The target is a DsbA family protein from Salmonella enterica: MTLNKTVTSDVQENTTIVEFFSFYCPPCYFFSQKLGIDNAIRDSLPAGQKMVKYHAGFLGELGDELTRAWSVAMVAGLEERVEPLLFDAVMVSRTLKTPEDIRAVFVKAGLSAEEYDRMLTSQEVAS

The starting binder is a nanobody: QVQLQESGGGLVQAGGSLRLSCAASGSISSNSVRGWYRQAPGKEREFVAGILSVGITAYADSVKGRFTISRDNAKNTVYLQMNSLKPEDTAVYYCAVFQFPGRGNVINPLAYEDYWGQGTQVTVSS

In silico complex, binder last:
Amino acid sequence: MTLNKTVTSDVQENTTIVEFFSFYCPPCYFFSQKLGIDNAIRDSLPAGQKMVKYHAGFLGELGDELTRAWSVAMVAGLEERVEPLLFDAVMVSRTLKTPEDIRAVFVKAGLSAEEYDRMLTSQEVAS
Amino acid sequence: QVQLQESGGGLVQAGGSLRLSCAASGSISSNSVRGWYRQAPGKEREFVAGILSVGITAYADSVKGRFTISRDNAKNTVYLQMNSLKPEDTAVYYCAVFQFPGRGNVINPLAYEDYWGQGTQVTVSS
Repeated sequence: MTLNKTVTSDVQENTTIVEFFSFYCPPCYFFSQKLGIDNAIRDSLPAGQKMVKYHAGFLGELGDELTRAWSVAMVAGLEERVEPLLFDAVMVSRTLKTPEDIRAVFVKAGLSAEEYDRMLTSQEVAS
Repeated sequence: QVQLQESGGGLVQAGGSLRLSCAASGSISSNSVRGWYRQAPGKEREFVAGILSVGITAYADSVKGRFTISRDNAKNTVYLQMNSLKPEDTAVYYCAVFQFPGRGNVINPLAYEDYWGQGTQVTVSS
């Protein structure tokens, strides 16, 4: 029997799984926080593969600010810490009213207010 | 429209094995996640295993190393091989499909569709 690489390998090497979401998106909250499938995918990825989540900024009053904040989380490696806190602040406690409230979440996650503010303007976040 | 039918549930002693099947009728998009959830009495439905269209598999921590998800695209069927079963695995097992627009490596919960089977009972006796 001759194995065909395209038939026997359903997982492509270096495949990046890309997710688009919004903290203001109720289905996204449910998919991420209640159904758990994207967290399970992230935790089960083989070496050389990764999951990257991008925030869509068109929903909600802080949509664009949350997109920039999410970029800070990605550069700082804080996604797993801040994602549930931000979803909770938007969807559950409804306490996310100002950009300063977003910064407070990052401080709670272990990034100083100074470092957060600096990173918001960095080229890595802007790109 | 997708319809899902689970089979293969039943009663098994602890340490035993079962193989669940989920046959789909209708067209499943090239950008989908197929998986298994379970619900025990009095508990919320929880994720068990999933397989993306690109072939990446994912498992809940409670089943890693014991359960294996696989698929047969020619039969439009997904399988869950359950080994080393424990009484706490007792639940109704549901198969599910989540479909997304776009390419198979892109997940978009802003626009997904979901389909669920009716469930199959798995009972593990001690």

The site comprises a largely nonpolar helical surface (target Phe31, Leu35, Ile37, Ala40 and Ile41), a strand (Ile17 to Phe21) and the region around Cys25 and Cys28. The binder's CDR3 pairs with the strand, while CDR2 and the framework lie mainly against the helical surface. Residues are numbered sequentially along each chain, without an antibody numbering scheme. All structures and binding outcomes here are computed, and none is measured.

The first mutant is p.Leu52Phe/p.Asn105Asp. In CDR2, Leu52 packs against target Ile17 and Ile41; in CDR3, Asn105 hydrogen-bonds to the backbone of target Thr16 and Val18. Swapped into the starting design, the pair severely impairs predicted binding. No reliable pose emerges, so added bulk and added charge cannot be told apart as causes.

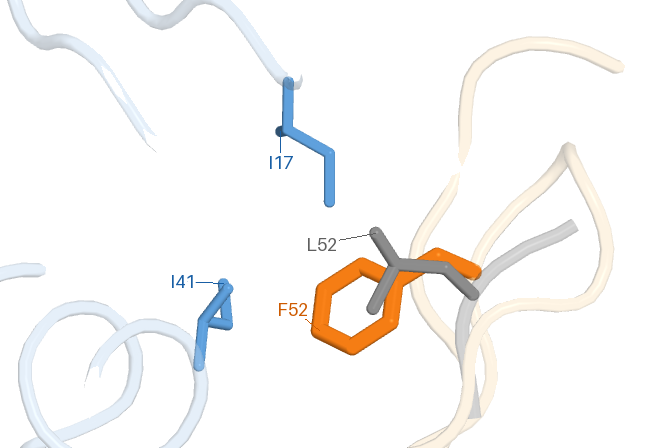
Position of p.Leu52Phe near target Ile17 and Ile41, with the old side chain gray, the new one orange and target residues blue. These views use one predicted model apiece and draw its polar contacts as dashes; the description keeps to bonds found in a majority of the models.

In p.Tyr59Phe/p.Pro109Leu, the original CDR2 tyrosine makes a backbone hydrogen bond to target Ser44, and the CDR3 proline contacts target Glu19, Cys28 and Phe31. The double mutation greatly boosts predicted affinity and becomes the running best. Phe59 only grazes the target, whereas Leu109 keeps the proline's contacts and adds a backbone hydrogen bond to target Phe20. Binder Leu110 also gains target Phe21 and Phe58, and binder Tyr112 bonds to the backbone of target Pro27. Leucine has the backbone NH that proline lacks, which plausibly extends the strand pairing, although neither change is tested alone.

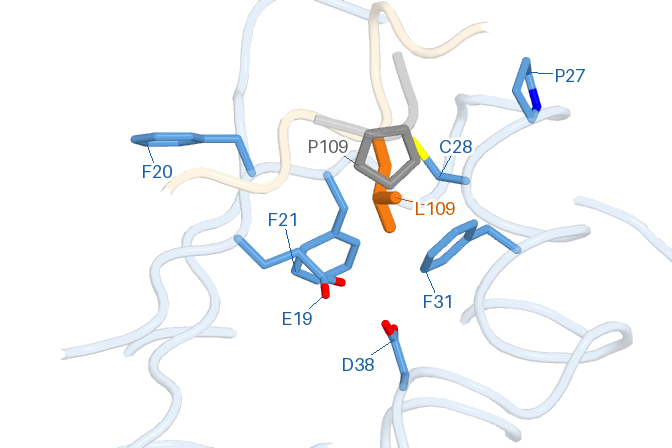
The p.Pro109Leu change beside target Glu19, Phe20, Cys28 and Phe31.

The p.Phe98Ile change replaces a CDR3 ring that rests on target Phe31 and Leu35. It pushes predicted binding sharply downward. Ile98 retains only Phe31, and binder Trp116 also loses Leu35, suggesting that the shorter, branched side chain underfills this nonpolar patch.

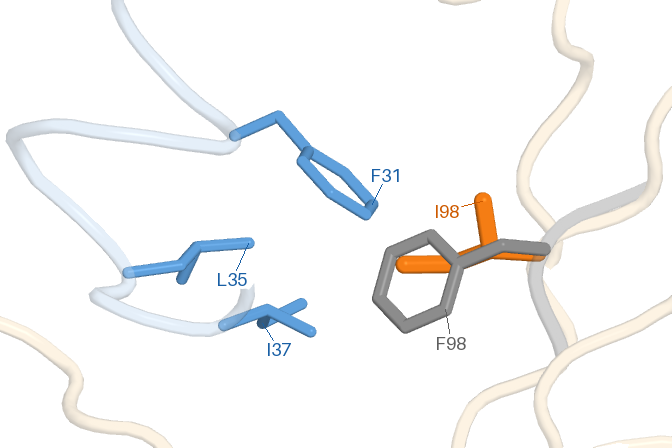
The p.Phe98Ile change with target Phe31, Leu35 and Ile37.

Next, p.Leu110Gln alters the CDR3 residue lying against target Phe21, Cys25, Cys28 and Phe58. The predicted consequence for complex formation is a loss. Gln110 keeps these contacts except Phe21, and its polar amide is probably a poorer match for aromatic and sulfur-containing neighbors.

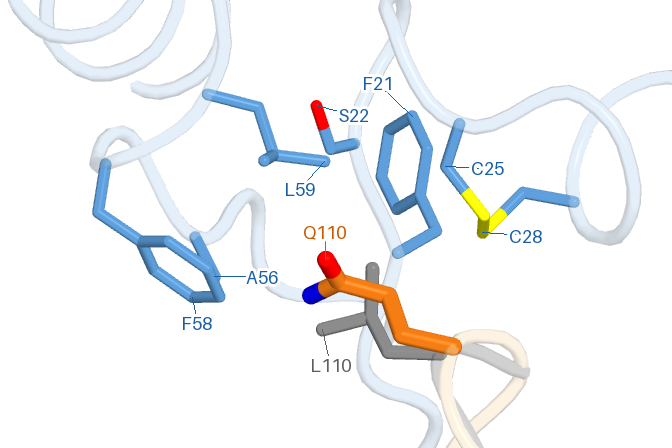
The p.Leu110Gln change among target Phe21, Cys25, Cys28 and Phe58.

The p.Ala58Phe change enlarges a CDR2 residue that contacts target Ala40 and Ile41. The modelled grip neither tightens nor loosens appreciably, and alanine stays. The ring additionally reaches target Ile37, so there appears to be room for it, but extra contact brings no clear benefit.

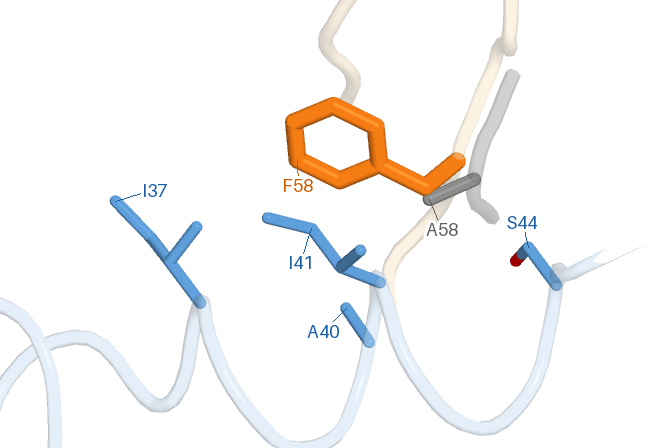
The p.Ala58Phe change facing target Ile37, Ala40 and Ile41.

The mutant p.Leu52Asn/p.Asn105Gly/p.Ile107Ser alters the leucine on target Ile17 and Ile41, the asparagine bonded to target Thr16 and Val18, and CDR3 Ile107. The last packs against target Ile17 and Glu19 and pairs with the backbone of Val18 and Phe20. Introduced into the running best, these changes severely impair predicted binding and leave no dependable pose. Lost nonpolar surface and a more flexible loop may both contribute.

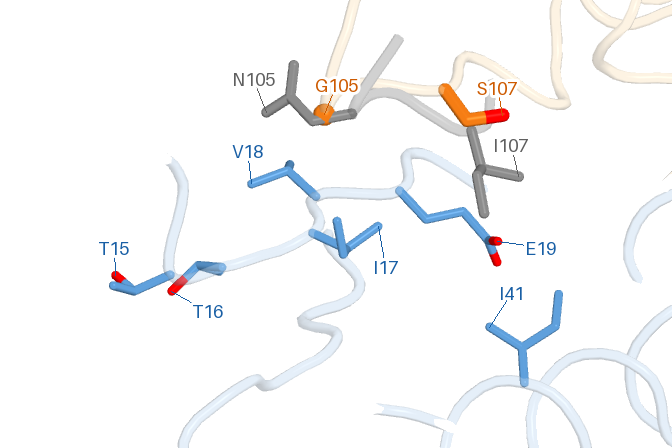
The p.Ile107Ser and p.Asn105Gly changes along target Thr15 to Glu19.

In p.Val54Ile, the original CDR2 valine only brushes target Asp10, Val11, Gln12 and Ile17. The mutation boosts predicted affinity and joins the running best. Ile54 packs against target Ile17, which binder Leu52 relinquishes, and framework Glu44 forms a salt bridge with target Lys34. The added methyl group probably turns a marginal contact into a useful one.

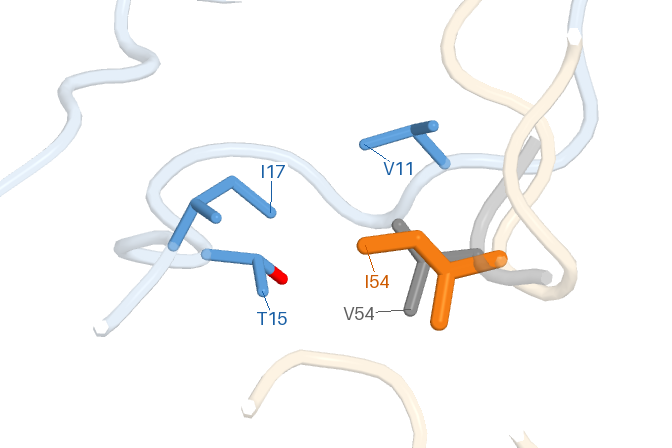
The p.Val54Ile change near target Val11, Thr15 and Ile17.

The mutant p.Leu52Gln/p.Ile107Thr/p.Leu110Pro replaces the binder's side chains on target Ile41, on the target strand and beside the target cysteines, respectively. Together they push predicted binding steeply downward, and no pose is trustworthy. Each gives up nonpolar bulk, and proline also constrains the backbone, but their separate effects are unresolved.

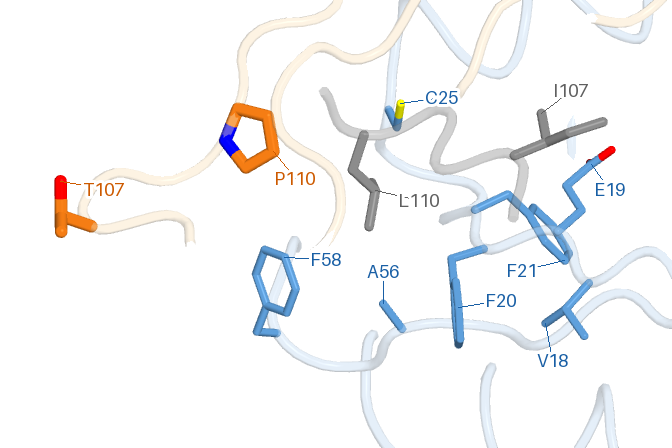
The p.Leu110Pro and p.Ile107Thr changes, laid onto the earlier pose, with target Val18 to Phe21, Cys25 and Phe58.

The p.Ala58Phe change recurs, now alongside Ile54, with the alanine still touching target Ala40 and Ile41. The predicted consequence for complex formation is essentially no difference, and the running best stands. The ring again reaches target Ile37, while binder Phe98 loses target Leu35, so gain and loss may offset each other.

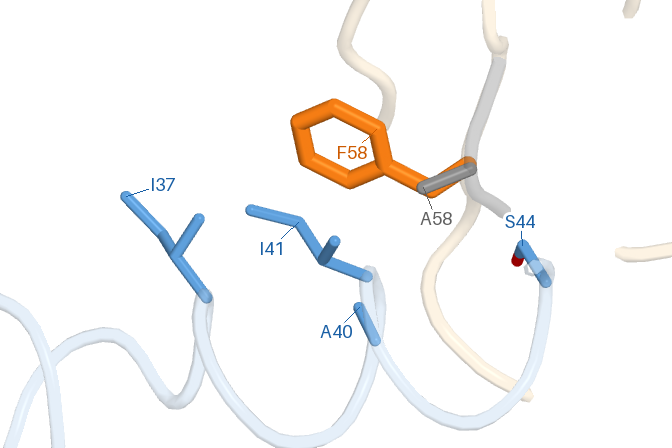
The p.Ala58Phe change in the Ile54 background, with target Ile37, Ala40 and Ile41.

The mutant p.Ala58Phe/p.Phe59Tyr/p.Glu113Phe combines that substitution with changes at Phe59, which skims target Ala40 and Ser44, and CDR3 Glu113, which has no stable target contact. The modelled grip tightens, and all three changes are carried forward. Binder Phe58 covers target Ile37, Ala40 and Ile41, but Tyr59 remains marginal and Phe113 makes no steady contact. Since p.Ala58Phe alone is neutral, the other changes or the combination presumably matter, in a way the contacts do not explain.

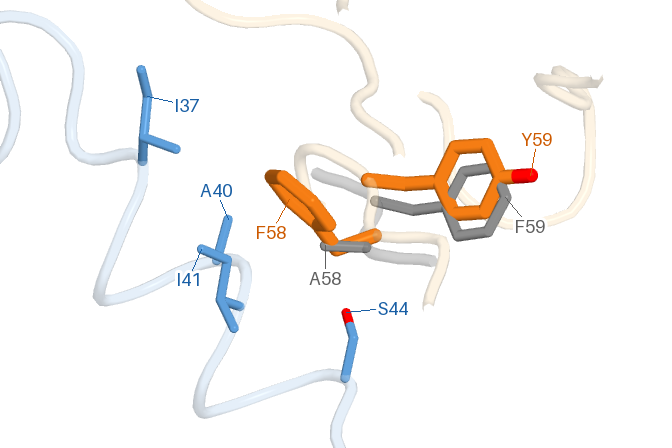
The p.Ala58Phe and p.Phe59Tyr changes opposite target Ile37, Ala40, Ile41 and Ser44.

The p.Leu109Arg change affects the residue that contacts target Glu19, Cys28 and Phe31 and pairs with Phe20. Swapped into the running best, it severely impairs predicted binding. Arg109 keeps the backbone bond and forms salt bridges with target Glu19, Asp38 and Glu83, but also approaches the like-charged target Lys53. Binder Glu44 loses its own salt bridge. The new ion pairs probably fail to repay the cost of burying a charge among nonpolar residues.

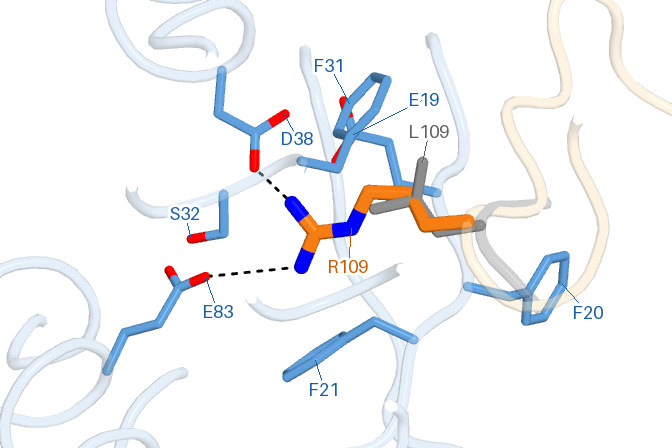
The p.Leu109Arg change with target Glu19, Phe31, Asp38 and Glu83.

In p.Phe100His/p.Asn105Val, the CDR3 phenylalanine rests on target Phe31, while the asparagine touches target Thr15 and bonds to Thr16 and Val18. The double mutation badly compromises predicted affinity, and no credible pose results. Histidine is more polar than phenylalanine and valine has no side-chain hydrogen-bonding group, so either could be responsible.

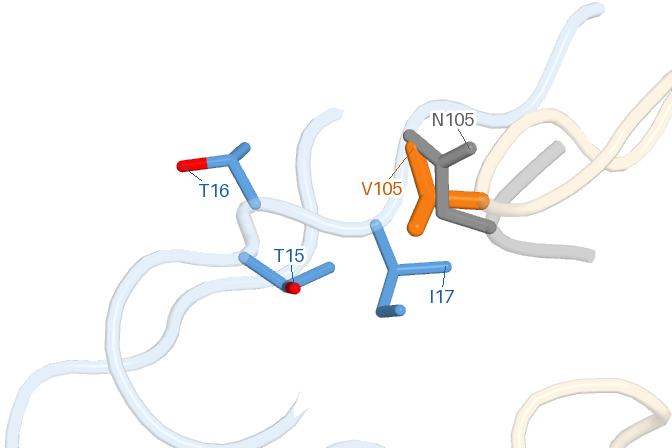
The p.Asn105Val change beside target Thr15, Thr16 and Ile17.

The mutant p.Phe98Trp/p.Leu109Val changes the ring on target Phe31 and Ile37 and the leucine on target Glu19, Cys28 and Phe31. It pushes predicted binding far downward. Trp98 keeps only Phe31, and Val109 retains the leucine's contacts and adds target Pro27, but binder Tyr112 loses its hydrogen bond and its contact with Phe31. Altered side-chain shapes may displace the loop, though neither change can be singled out.

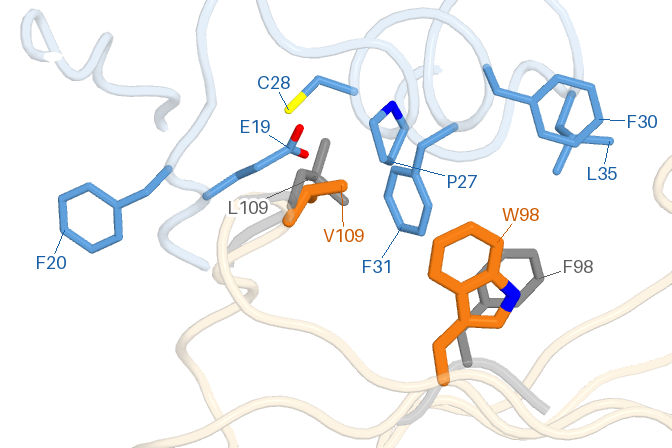
The p.Leu109Val and p.Phe98Trp changes around target Pro27, Cys28, Phe31 and Leu35.

The p.Gly55Leu change replaces a CDR2 glycine with no persistent target contact. The predicted consequence for complex formation is a large loss. Leu55 makes no lasting contact either, while binder Leu52 loses target Ile41 and binder Asn105 loses target Thr15. The effect seems indirect, perhaps because the loop needs a backbone shape that glycine adopts most easily.

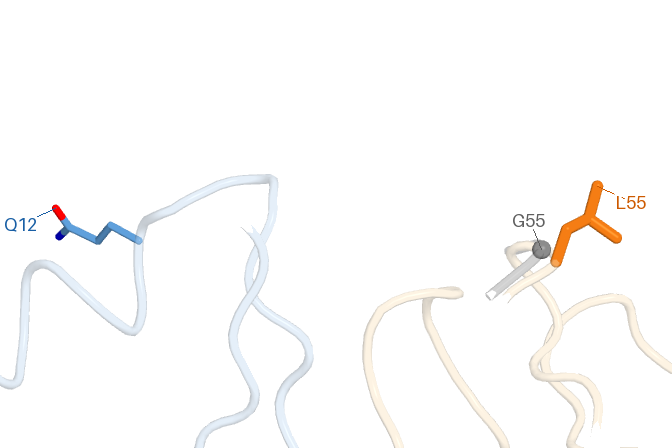
The p.Gly55Leu change near target Gln12.

In p.Phe58Ala/p.Tyr112Ala, the binder's phenylalanine covers target Ile37, Ala40 and Ile41, and its CDR3 tyrosine contacts target Pro27 and Phe31, hydrogen-bonding to the former's backbone. The modelled grip loosens greatly. Ala112 loses contact, and Ala58 now meets target Leu35, suggesting a shifted pose. Earlier designs tolerate Ala58, which points toward the tyrosine without isolating it.

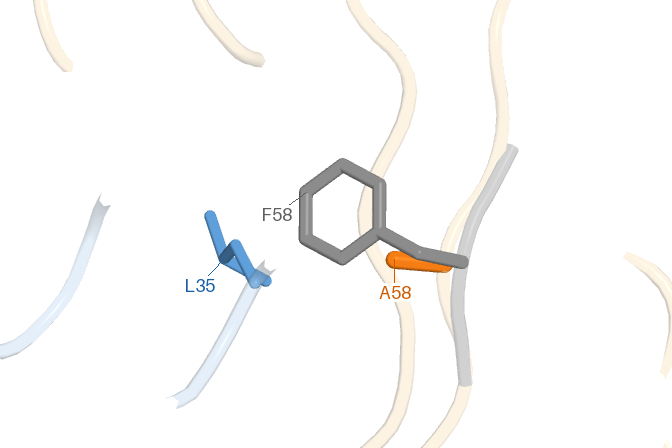
The p.Phe58Ala change near target Leu35, with the old binder laid onto the new pose.

The p.Asn108Tyr change enlarges a CDR3 residue that lightly touches target Phe20. Placed in the running best, it impairs predicted binding. Tyr108 packs against Phe20, but binder Leu110 loses that contact and binder Asn105 loses target Thr15. The ring may gain its place at its neighbors' expense.

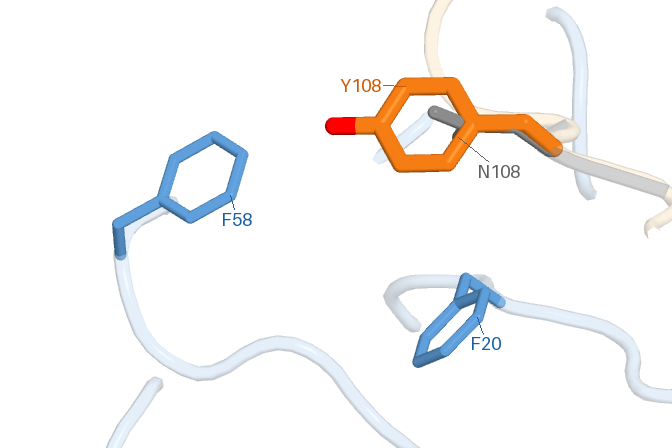
The p.Asn108Tyr change with target Phe20 and Phe58.

In p.Ile54Val/p.Ile107Arg, both original isoleucines contact target Ile17, and Ile107 also touches target Glu19 and Phe31 while pairing with the strand. The double mutation strongly compromises predicted affinity. Val54 has no steady contact; Arg107 keeps the backbone pairing and forms a salt bridge with Glu19, but loses Ile17 and Phe31. Valine is already known to be the less favored residue at 54, and the salt bridge probably does not make up for the lost packing.

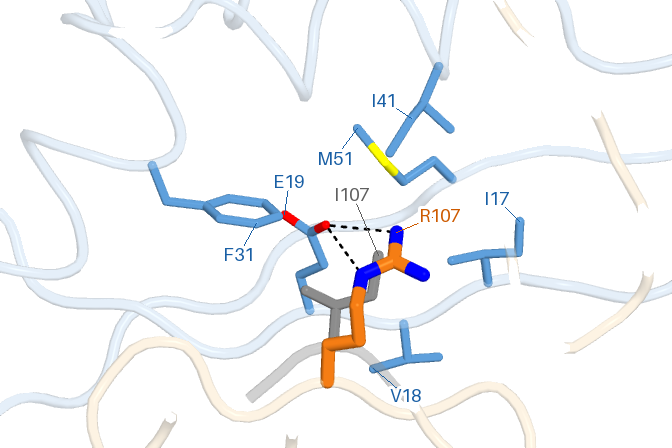
The p.Ile107Arg change with target Ile17, Val18, Glu19 and Phe31.

The overall best design is p.Val54Ile/p.Ala58Phe/p.Pro109Leu/p.Glu113Phe, with Tyr59 restored. It is predicted to bind far better than the start, through a confidently modelled interface, and has this sequence: QVQLQESGGGLVQAGGSLRLSCAASGSISSNSVRGWYRQAPGKEREFVAGILSIGITFYADSVKGRFTISRDNAKNTVYLQMNSLKPEDTAVYYCAVFQFPGRGNVINLLAYFDYWGQGTQVTVSS

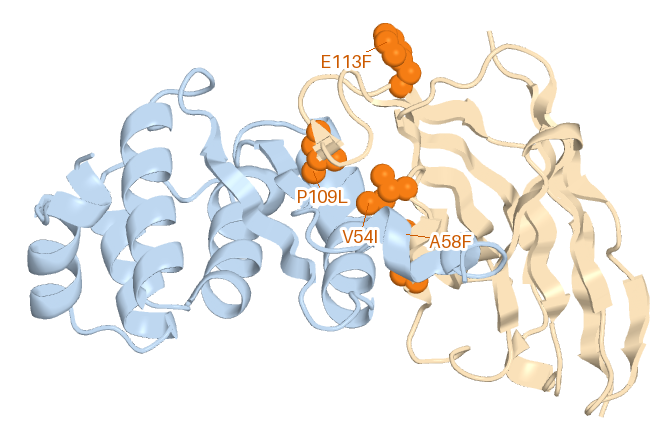
The final complex, with the target pale blue, the binder pale orange and side chains that differ from the start as orange spheres.

The predictions favor a binder whose CDR3 pairs with the target strand through the backbones of residues 105, 107 and 109, surrounded by well-fitted nonpolar side chains. Leucine suits position 110 beside the target cysteines, as does phenylalanine at 98 against target Phe31 and isoleucine at 54 against target Ile17. Evidence from combined changes also supports keeping aliphatic Leu52, Ile107 and Leu109, aromatic Phe100 and Tyr112, and the hydrogen-bonding amide of Asn105. Binder position 58 accepts either alanine or phenylalanine.

The predictions disfavor proline at 109, again on combined evidence, as well as leucine in place of Gly55, a bulky ring at 108, and polar replacements for the packing residues. Arginine facing target Glu19 is also best avoided: both mutants that place it there form salt bridges yet are predicted to bind far more weakly.